The binder covers a stretch of β-sheet and adjoining loops on a Fusobacterium antitoxin of the YwqK family, a surface where aromatic and aliphatic side chains lie alongside arginines.

The target: MKKILCFFSLIFSFSFSQNIKLEESNGILLNKENKKPFTGTLKDGKDRQYFHKGRADGKWLSFYSNGKLKTIENWKDGKLDGKYIVYTEEGKKYMEIFYDKGIEDGHYKLFNLDGSPRIVGRFKNGKATGKWKRYN

The starting nanobody: EVQLQESGGGLVQAGGSLRLSCAASGRDINLLIMGWFRQAPGKEREFVAEILWSVGIPYYADSVKGRFTISRDNAKNTVYLQMNSLKPEDTAVYYCAAETRGQPYYSYWGQGTQVTVSS

In silico complex, binder last:
């Protein structure tokens, strides 16, 4: 409940910047005027959040104030699905995680500034599996 | 923004034990890693232990393996360092440090807490 509220607090901020009136109902983002599930892209500066029938969908992008890419999230039917990537303000890859239907599944990588591995492990169905190695 | 506050330092005899705590506070705390570093007089700061916040997987410097245990309490945003079988060479200022997805590479540091191990 609290996680969902924090998530939609950001969505409300985006909707105000675009003069779009949105509301959340049972995990679905609705157009407040016609009560239909929202399909479209919320934009704040360079940030982009796509929704399909009221659910997070497609590739979501966020950016630092310096204009560089901060995150890439892949969404399907309201759940993280595929790669989740975080970059530093200097444009270097910092973190890469894989999700399957909202649950960590696949490799987990943290990178040093020089691009070398820092921590490498794996998830299966949201649980850490196998060897988790810290380099250096 | 994250603020870190260490506690639990003090004077202890060799062979004794201490438990350090470090509480994280602030807005939008999305901890990724918390850890402990230490610095003895005239020496460079060195890594002691760290814990991956979401999964609880710990890592230790070779010098403390088997004697120190790092743990966390997610609800309190607090990391602990249980230090057993303390030696005079463990004497140092111990620093808590943290990183988040948005502020990587141990961008947050506490003020430090003194640990002194007498023979």

Every structure and outcome here is computed; none comes from an assay. Numbering is sequential along each chain, with no antibody scheme.

Initially, the binder's CDR1 sets L32 against target Y94, M95 and L110. CDR2 covers target I119, F123, W132 and R134, while CDR3 gathers around target Y94 and reaches Y84 and R118. Each variant is made from, and compared with, the reference, meaning the best design so far.

## Variant 1

For L to V at position 52, I to H at 57 and R to M at 101, the model expects binding to fall sharply. The shorter V52 withdraws from target I119 and W132, while H57 stays against W132. In CDR3, methionine rests on target Y84 but cannot replace arginine's hydrogen bond to it. Either loss could contribute.

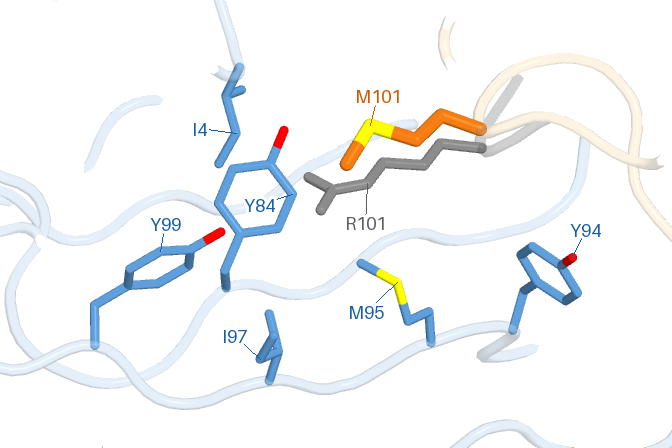
R to M at 101, with the old side chain gray, the new one orange and target residues, including Y84 and M95, blue. Here and below, any dashes link polar atoms that lie close in one sampled model; the description keeps to bonds found in a majority of the models.

## Variant 2

Incorporating P to A at position 104 and Y to G at 105 is predicted to leave affinity about unchanged. The binder shifts, and A104 reaches target T88 as well as Y94. Glycine gives up tyrosine's contacts with target F111, N112 and L113, but its backbone hydrogen-bonds to Y94, perhaps an even trade.

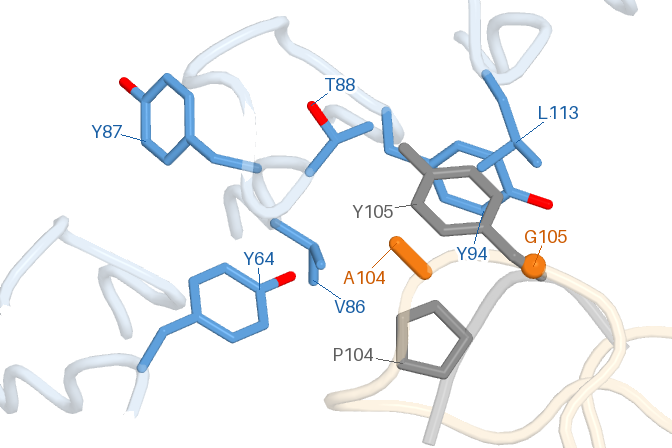
P to A at 104 and Y to G at 105 near target T88 and Y94, with the old binder superposed on the new pose.

## Variant 3

The form with E to D at position 50, I to L at 57 and Y to N at 105 is modelled to grip far less tightly. D50 keeps the salt bridge to target R134, and L57 still meets W132. N105 trades its hydrogen bond with target F111 for one with Y94, and the binder shifts. Variant 2 tolerates a similar exchange, so the contacts leave this drop largely unexplained.

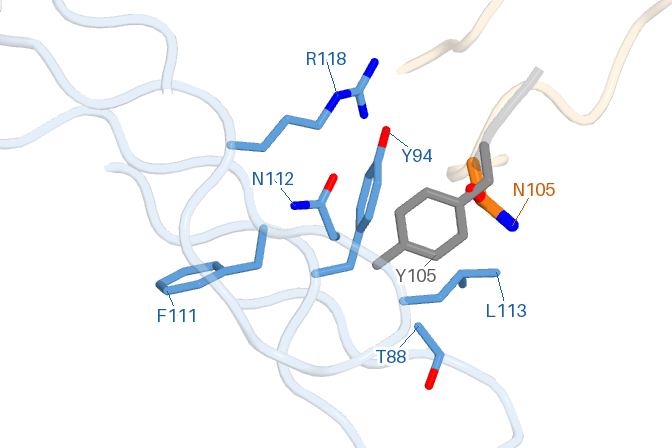
Y to N at 105 beside target Y94, F111 and L113.

## Variant 4

In silico, affinity with I to V at position 33, Y to W at 59 and R to Y at 101 is on par with the reference. V33 remains peripheral. W59 spreads over target I119, W132 and R134 but loses the hydrogen bond to W132's backbone. Residue 101 releases target Y84 and bonds to Y94 through its own backbone. Gains and losses seem to cancel.

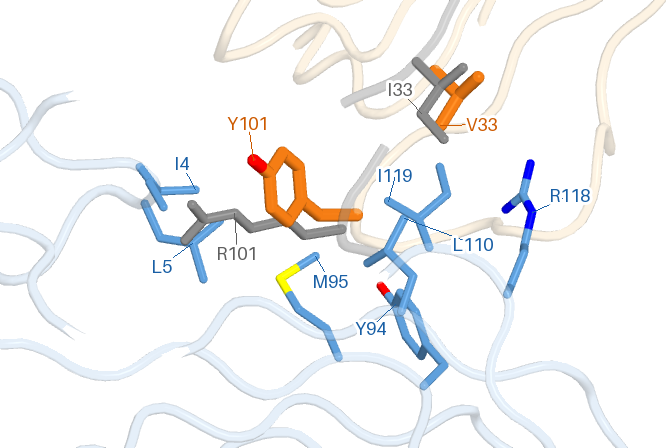
R to Y at 101 and I to V at 33, with target Y94, M95 and L110.

## Variant 5

For L to P at position 32, Y to I at 59 and P to K at 104, the model expects much weaker binding. P32 loses target M95 and L110, I59 cannot hydrogen-bond to W132 as tyrosine does, and K104 leaves Y94. The shifted pose also brings binder R101 near target K70, probably adding charge repulsion to thinner packing.

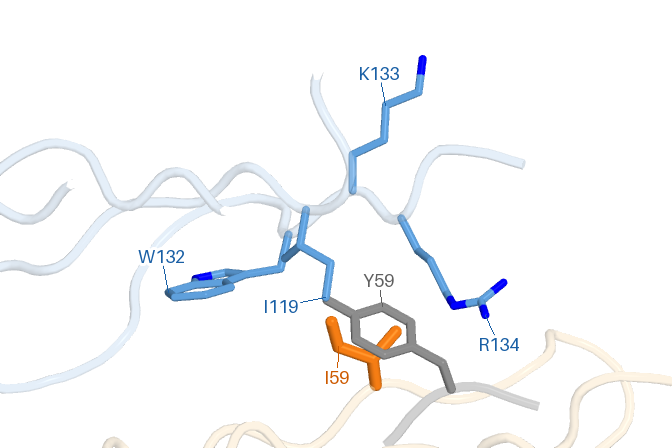
Y to I at 59 beside target I119, W132 and R134.

## Variant 6

Incorporating Q to Y at position 103 and P to A at 104 is expected to reduce affinity. Neither side chain at 103 engages the target steadily, and alanine retains proline's contact with target Y94. The contacts offer no explanation.

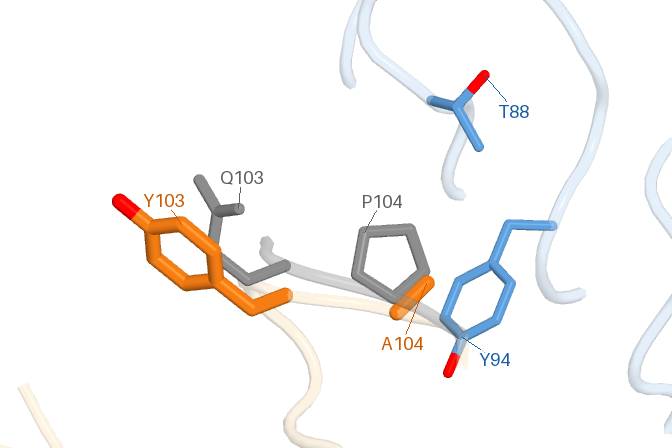
Q to Y at 103 and P to A at 104, with target T88 and Y94.

## Variant 7

With I to V at position 33 and Y to L at 106, the predicted grip is far weaker. The model cannot place this binder reliably, although both original residues only graze the target, around R118. Since variant 4 tolerates V33, suspicion falls on removing the ring at 106, which may support CDR3.

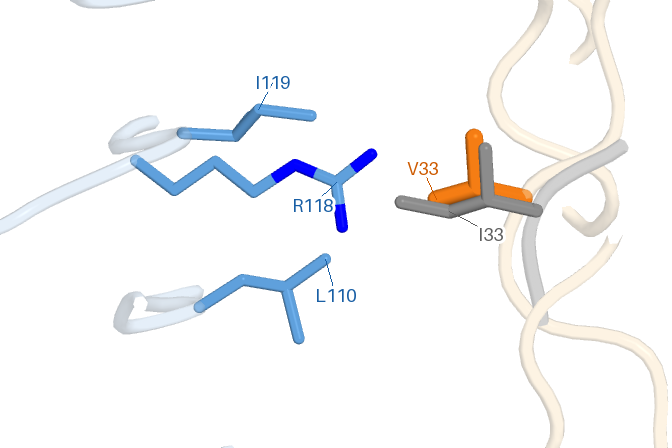
I to V at 33, with target L110, R118 and I119.

## Variant 8

Computed affinity improves with P to A at position 104, Y to G at 105 and Y to W at 106. As in variant 2, the pose moves, A104 meets target T88, G105 bonds to Y94, and binder E50 gains a salt bridge to R118. Only W106 distinguishes the two variants, so it makes the difference in this setting. It merely brushes target Y94 and R118, suggesting an effect on loop shape. This becomes the reference.

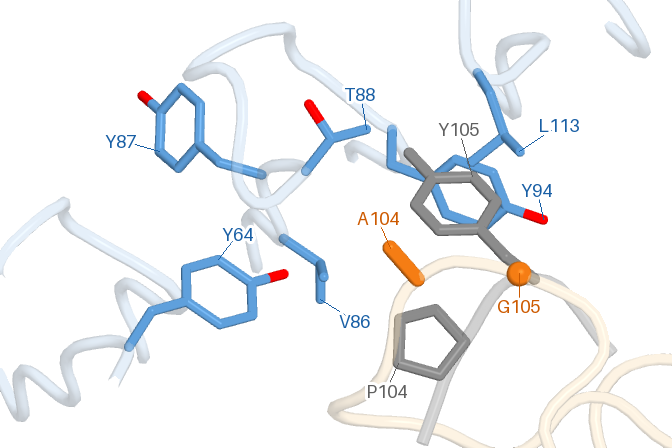
P to A at 104 and Y to G at 105 by target T88 and Y94, with the old binder overlaid on the new pose.

## Variant 9

For T to V at position 100 and Q to Y at 103, the model expects binding to hold. Residue 100 loses a faint contact with target M95. Y103 settles against target K70, while binder R101 loses a hydrogen bond to target Y99, possibly offsetting that gain. Neither substitution is kept.

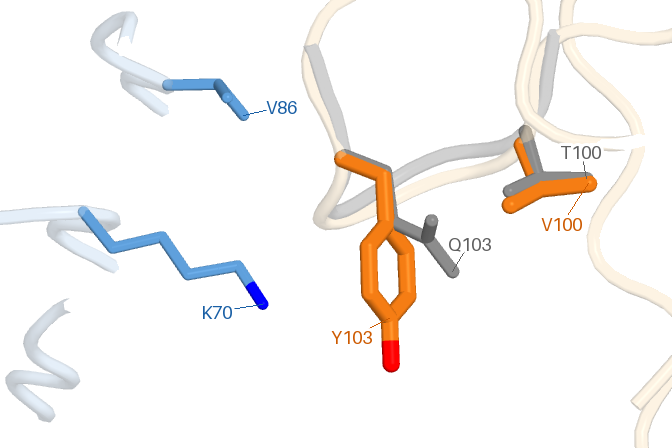
T to V at 100 and Q to Y at 103, with target K70 and V86.

## Variant 10

Incorporating L to Y at position 32, L to W at 52 and E to Y at 99 greatly reduces predicted affinity. No dependable pose emerges. In the reference, L32 fits against target M95 and I97, L52 against I119 and W132, and E99 pairs with R118. Larger rings may crowd these sites, and tyrosine cannot supply the salt bridge.

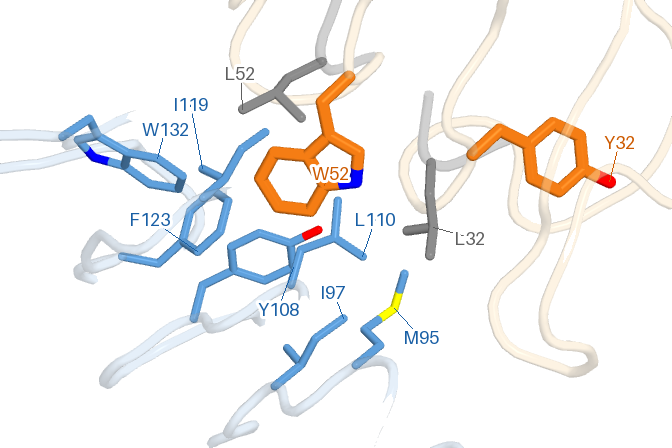
L to Y at 32 and L to W at 52, with target M95, I97, I119 and W132.

## Variant 11

The form with D to T at position 28 and S to A at 107 is modelled to grip about as tightly. T28 drops a hydrogen bond to the backbone of target C6, apparently a dispensable one, and residue 107 has no lasting contact either way. The reference stands.

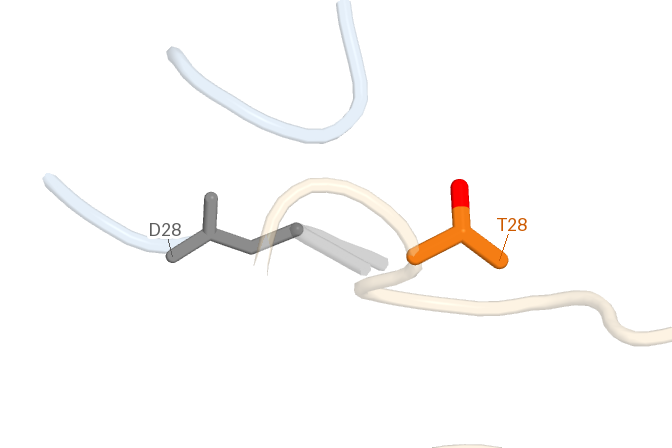
D to T at 28, with the old binder superposed on the new pose and no target residue near enough to draw.

## Variant 12

In silico, I to F at position 29 with S to R at 54 improves affinity. Where serine only skims target F123, arginine lies against it, forms a salt bridge with target E104 and hydrogen-bonds to the G126 backbone. Residue 29 stays off the interface, so R54's reach and charge are the likelier cause, though untested alone. Both substitutions enter the reference.

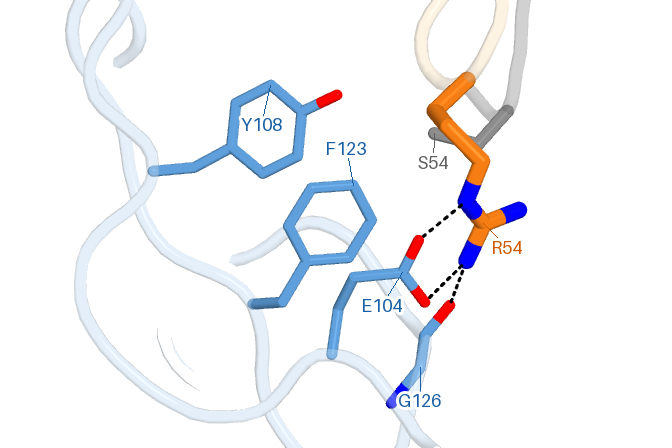
S to R at 54 among target E104, F123 and G126.

## Variant 13

For L to S at position 52 and T to V at 100, the model expects binding to rise. Serine surrenders most of leucine's contact with target I119 and W132, and residue 100 still only brushes M95. Elsewhere, binder I33, I57 and Y59 gain contacts with target R118, R134 and N136, respectively. A smaller residue 52 may let its neighbours settle, though valine there accompanies a large drop in variant 1. Both substitutions are carried forward.

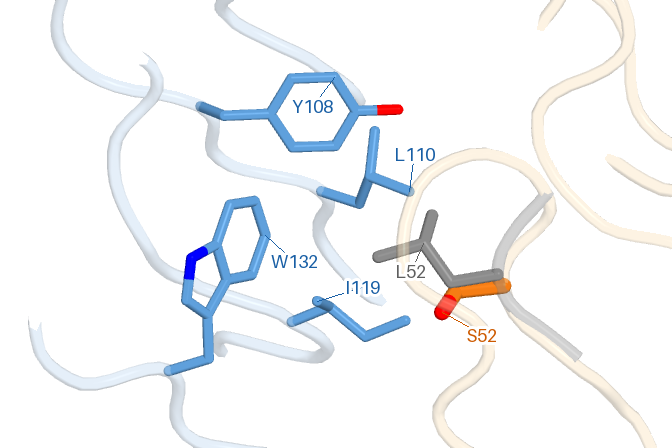
L to S at 52 beside target I119 and W132.

## Variant 14

Incorporating I to S at position 33 and E to D at 99 is predicted to reduce affinity. Aspartate preserves glutamate's interactions with target Y94 and R118, whereas serine loses isoleucine's packing against L110 and R118. That lost nonpolar cover is a plausible cause, although the shorter acid may also matter.

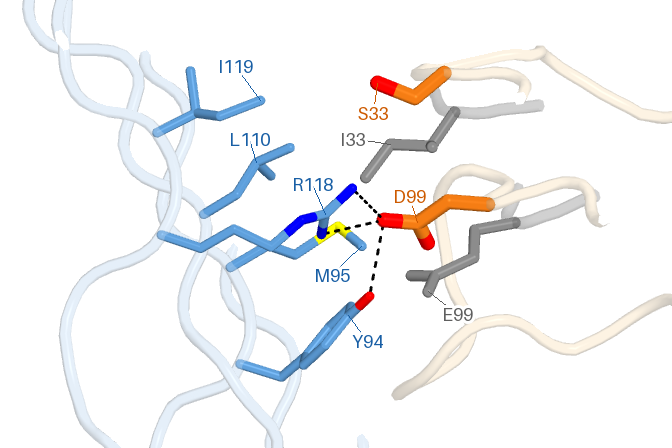
I to S at 33 and E to D at 99, with target Y94, L110 and R118.

## Variant 15

With G to P at position 105 and W to Y at 106, the modelled grip is much looser. Proline, which has no amide hydrogen, touches target Y94 and L113 but loses the backbone bond to Y94. Binder A104 also lifts off T88 and Y94. Y106 remains peripheral, yet reverses the substitution that helps in variant 8.

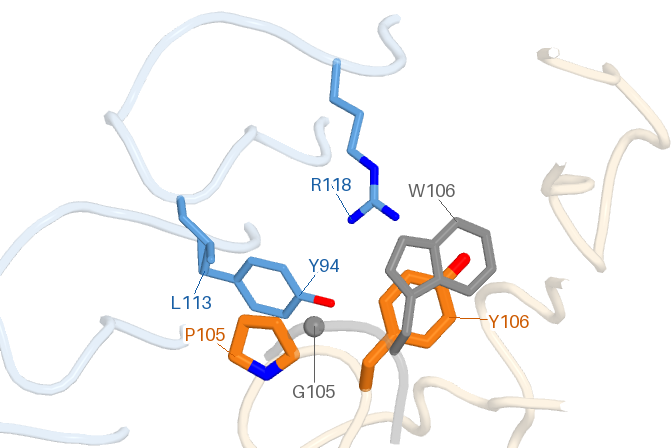
G to P at 105 and W to Y at 106, with target Y94, L113 and R118.

## Variant 16

Computed affinity declines steeply with R to H at position 54, V to T at 55 and Y to F at 59. Histidine loses arginine's hold on target E104, F123 and G126. As the binder shifts, T55 moves from target W132 to Y108 and F123, and F59 leaves N136 but gains I119, W132 and K133. The new packing apparently cannot compensate.

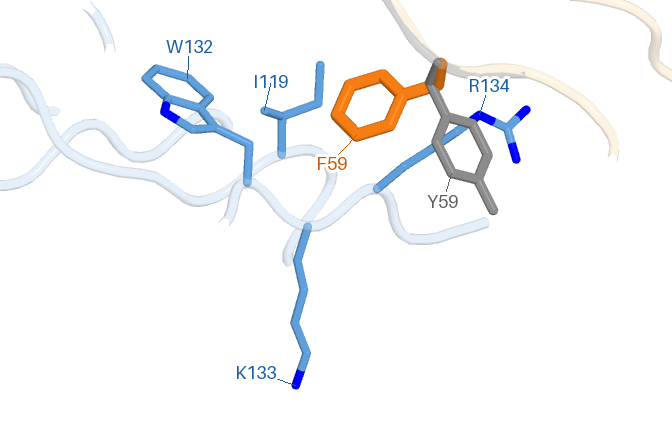
Y to F at 59 near target W132 and R134, with the old binder overlaid on the new pose.

## Variant 17

For E to A at position 99 and G to R at 105, the model expects binding to fall drastically. The pose is too uncertain to read contacts from. Alanine removes the carboxylate that engages target Y94 and R118, and arginine may not fit where glycine approaches Y94.

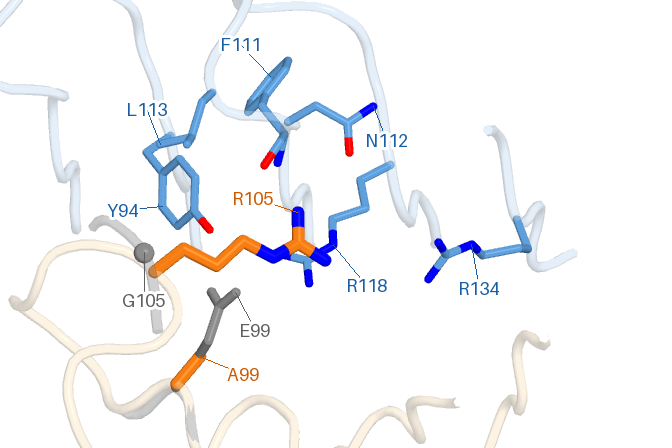
E to A at 99 and G to R at 105 near target Y94 and R118, with the variant placed on the reference pose.

## Variant 18

Incorporating R to Y at position 54 and V to I at 100 is expected to lower affinity. Tyrosine lies against target Y108 and F123 but forfeits the E104 salt bridge and G126 hydrogen bond. I100, like valine, hardly reaches target M95, so the lost polar contacts seem the likelier explanation.

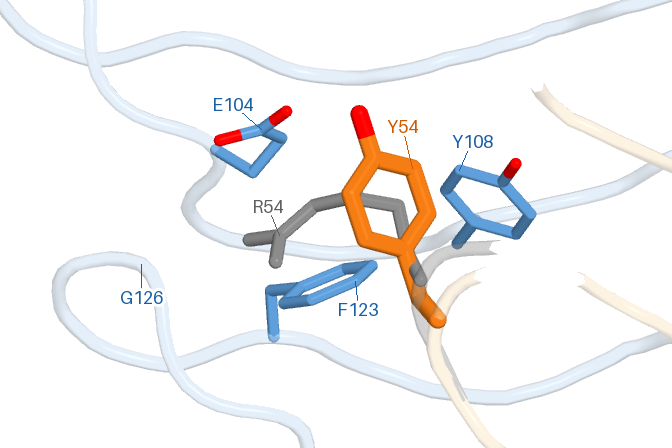
R to Y at 54 among target E104, Y108, F123 and G126.

## The resulting design

Variant 13 is the best overall, with a confidently modelled interface and predicted binding far better than the start's. It carries F29, S52, R54, V100, A104, G105 and W106.

Its sequence: EVQLQESGGGLVQAGGSLRLSCAASGRDFNLLIMGWFRQAPGKEREFVAEISWRVGIPYYADSVKGRFTISRDNAKNTVYLQMNSLKPEDTAVYYCAAEVRGQAGWSYWGQGTQVTVSS

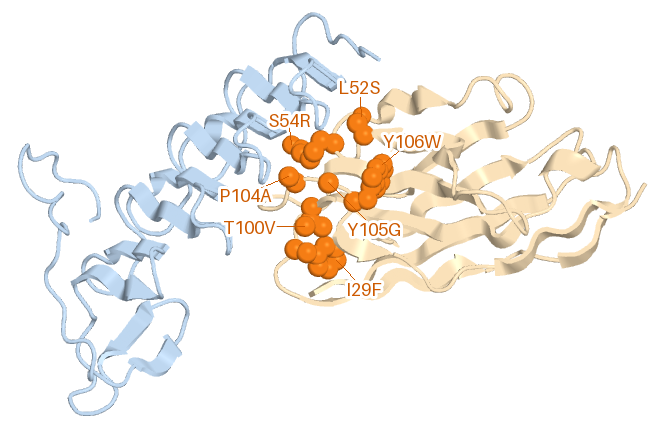
The final complex, with the target pale blue, the binder pale orange and side chains that differ from the start as orange spheres.

## What this target wants

The predictions favor complementary charges: acids at binder positions 50 and 99 facing target R118 and R134, and arginine at 54 reaching target E104. Alongside these, they favor aliphatic side chains at 32 and 33 over target M95, I97 and L110, and at 55 and 57 over W132, with an aromatic at 59 against R134.

In CDR3, the favored arrangement has binder R101 and G102 engaging target Y84, while small residues at 104 and 105 bring the backbone up to Y94, accompanied by tryptophan at 106.

The model disfavors designs that remove the charge at 54 or 99, put large rings at 32 and 52, introduce proline at 32 or 105, or place serine at 33 or leucine at 106. Each of these comes with other substitutions, so the warnings are firmer for the combinations than for any single residue.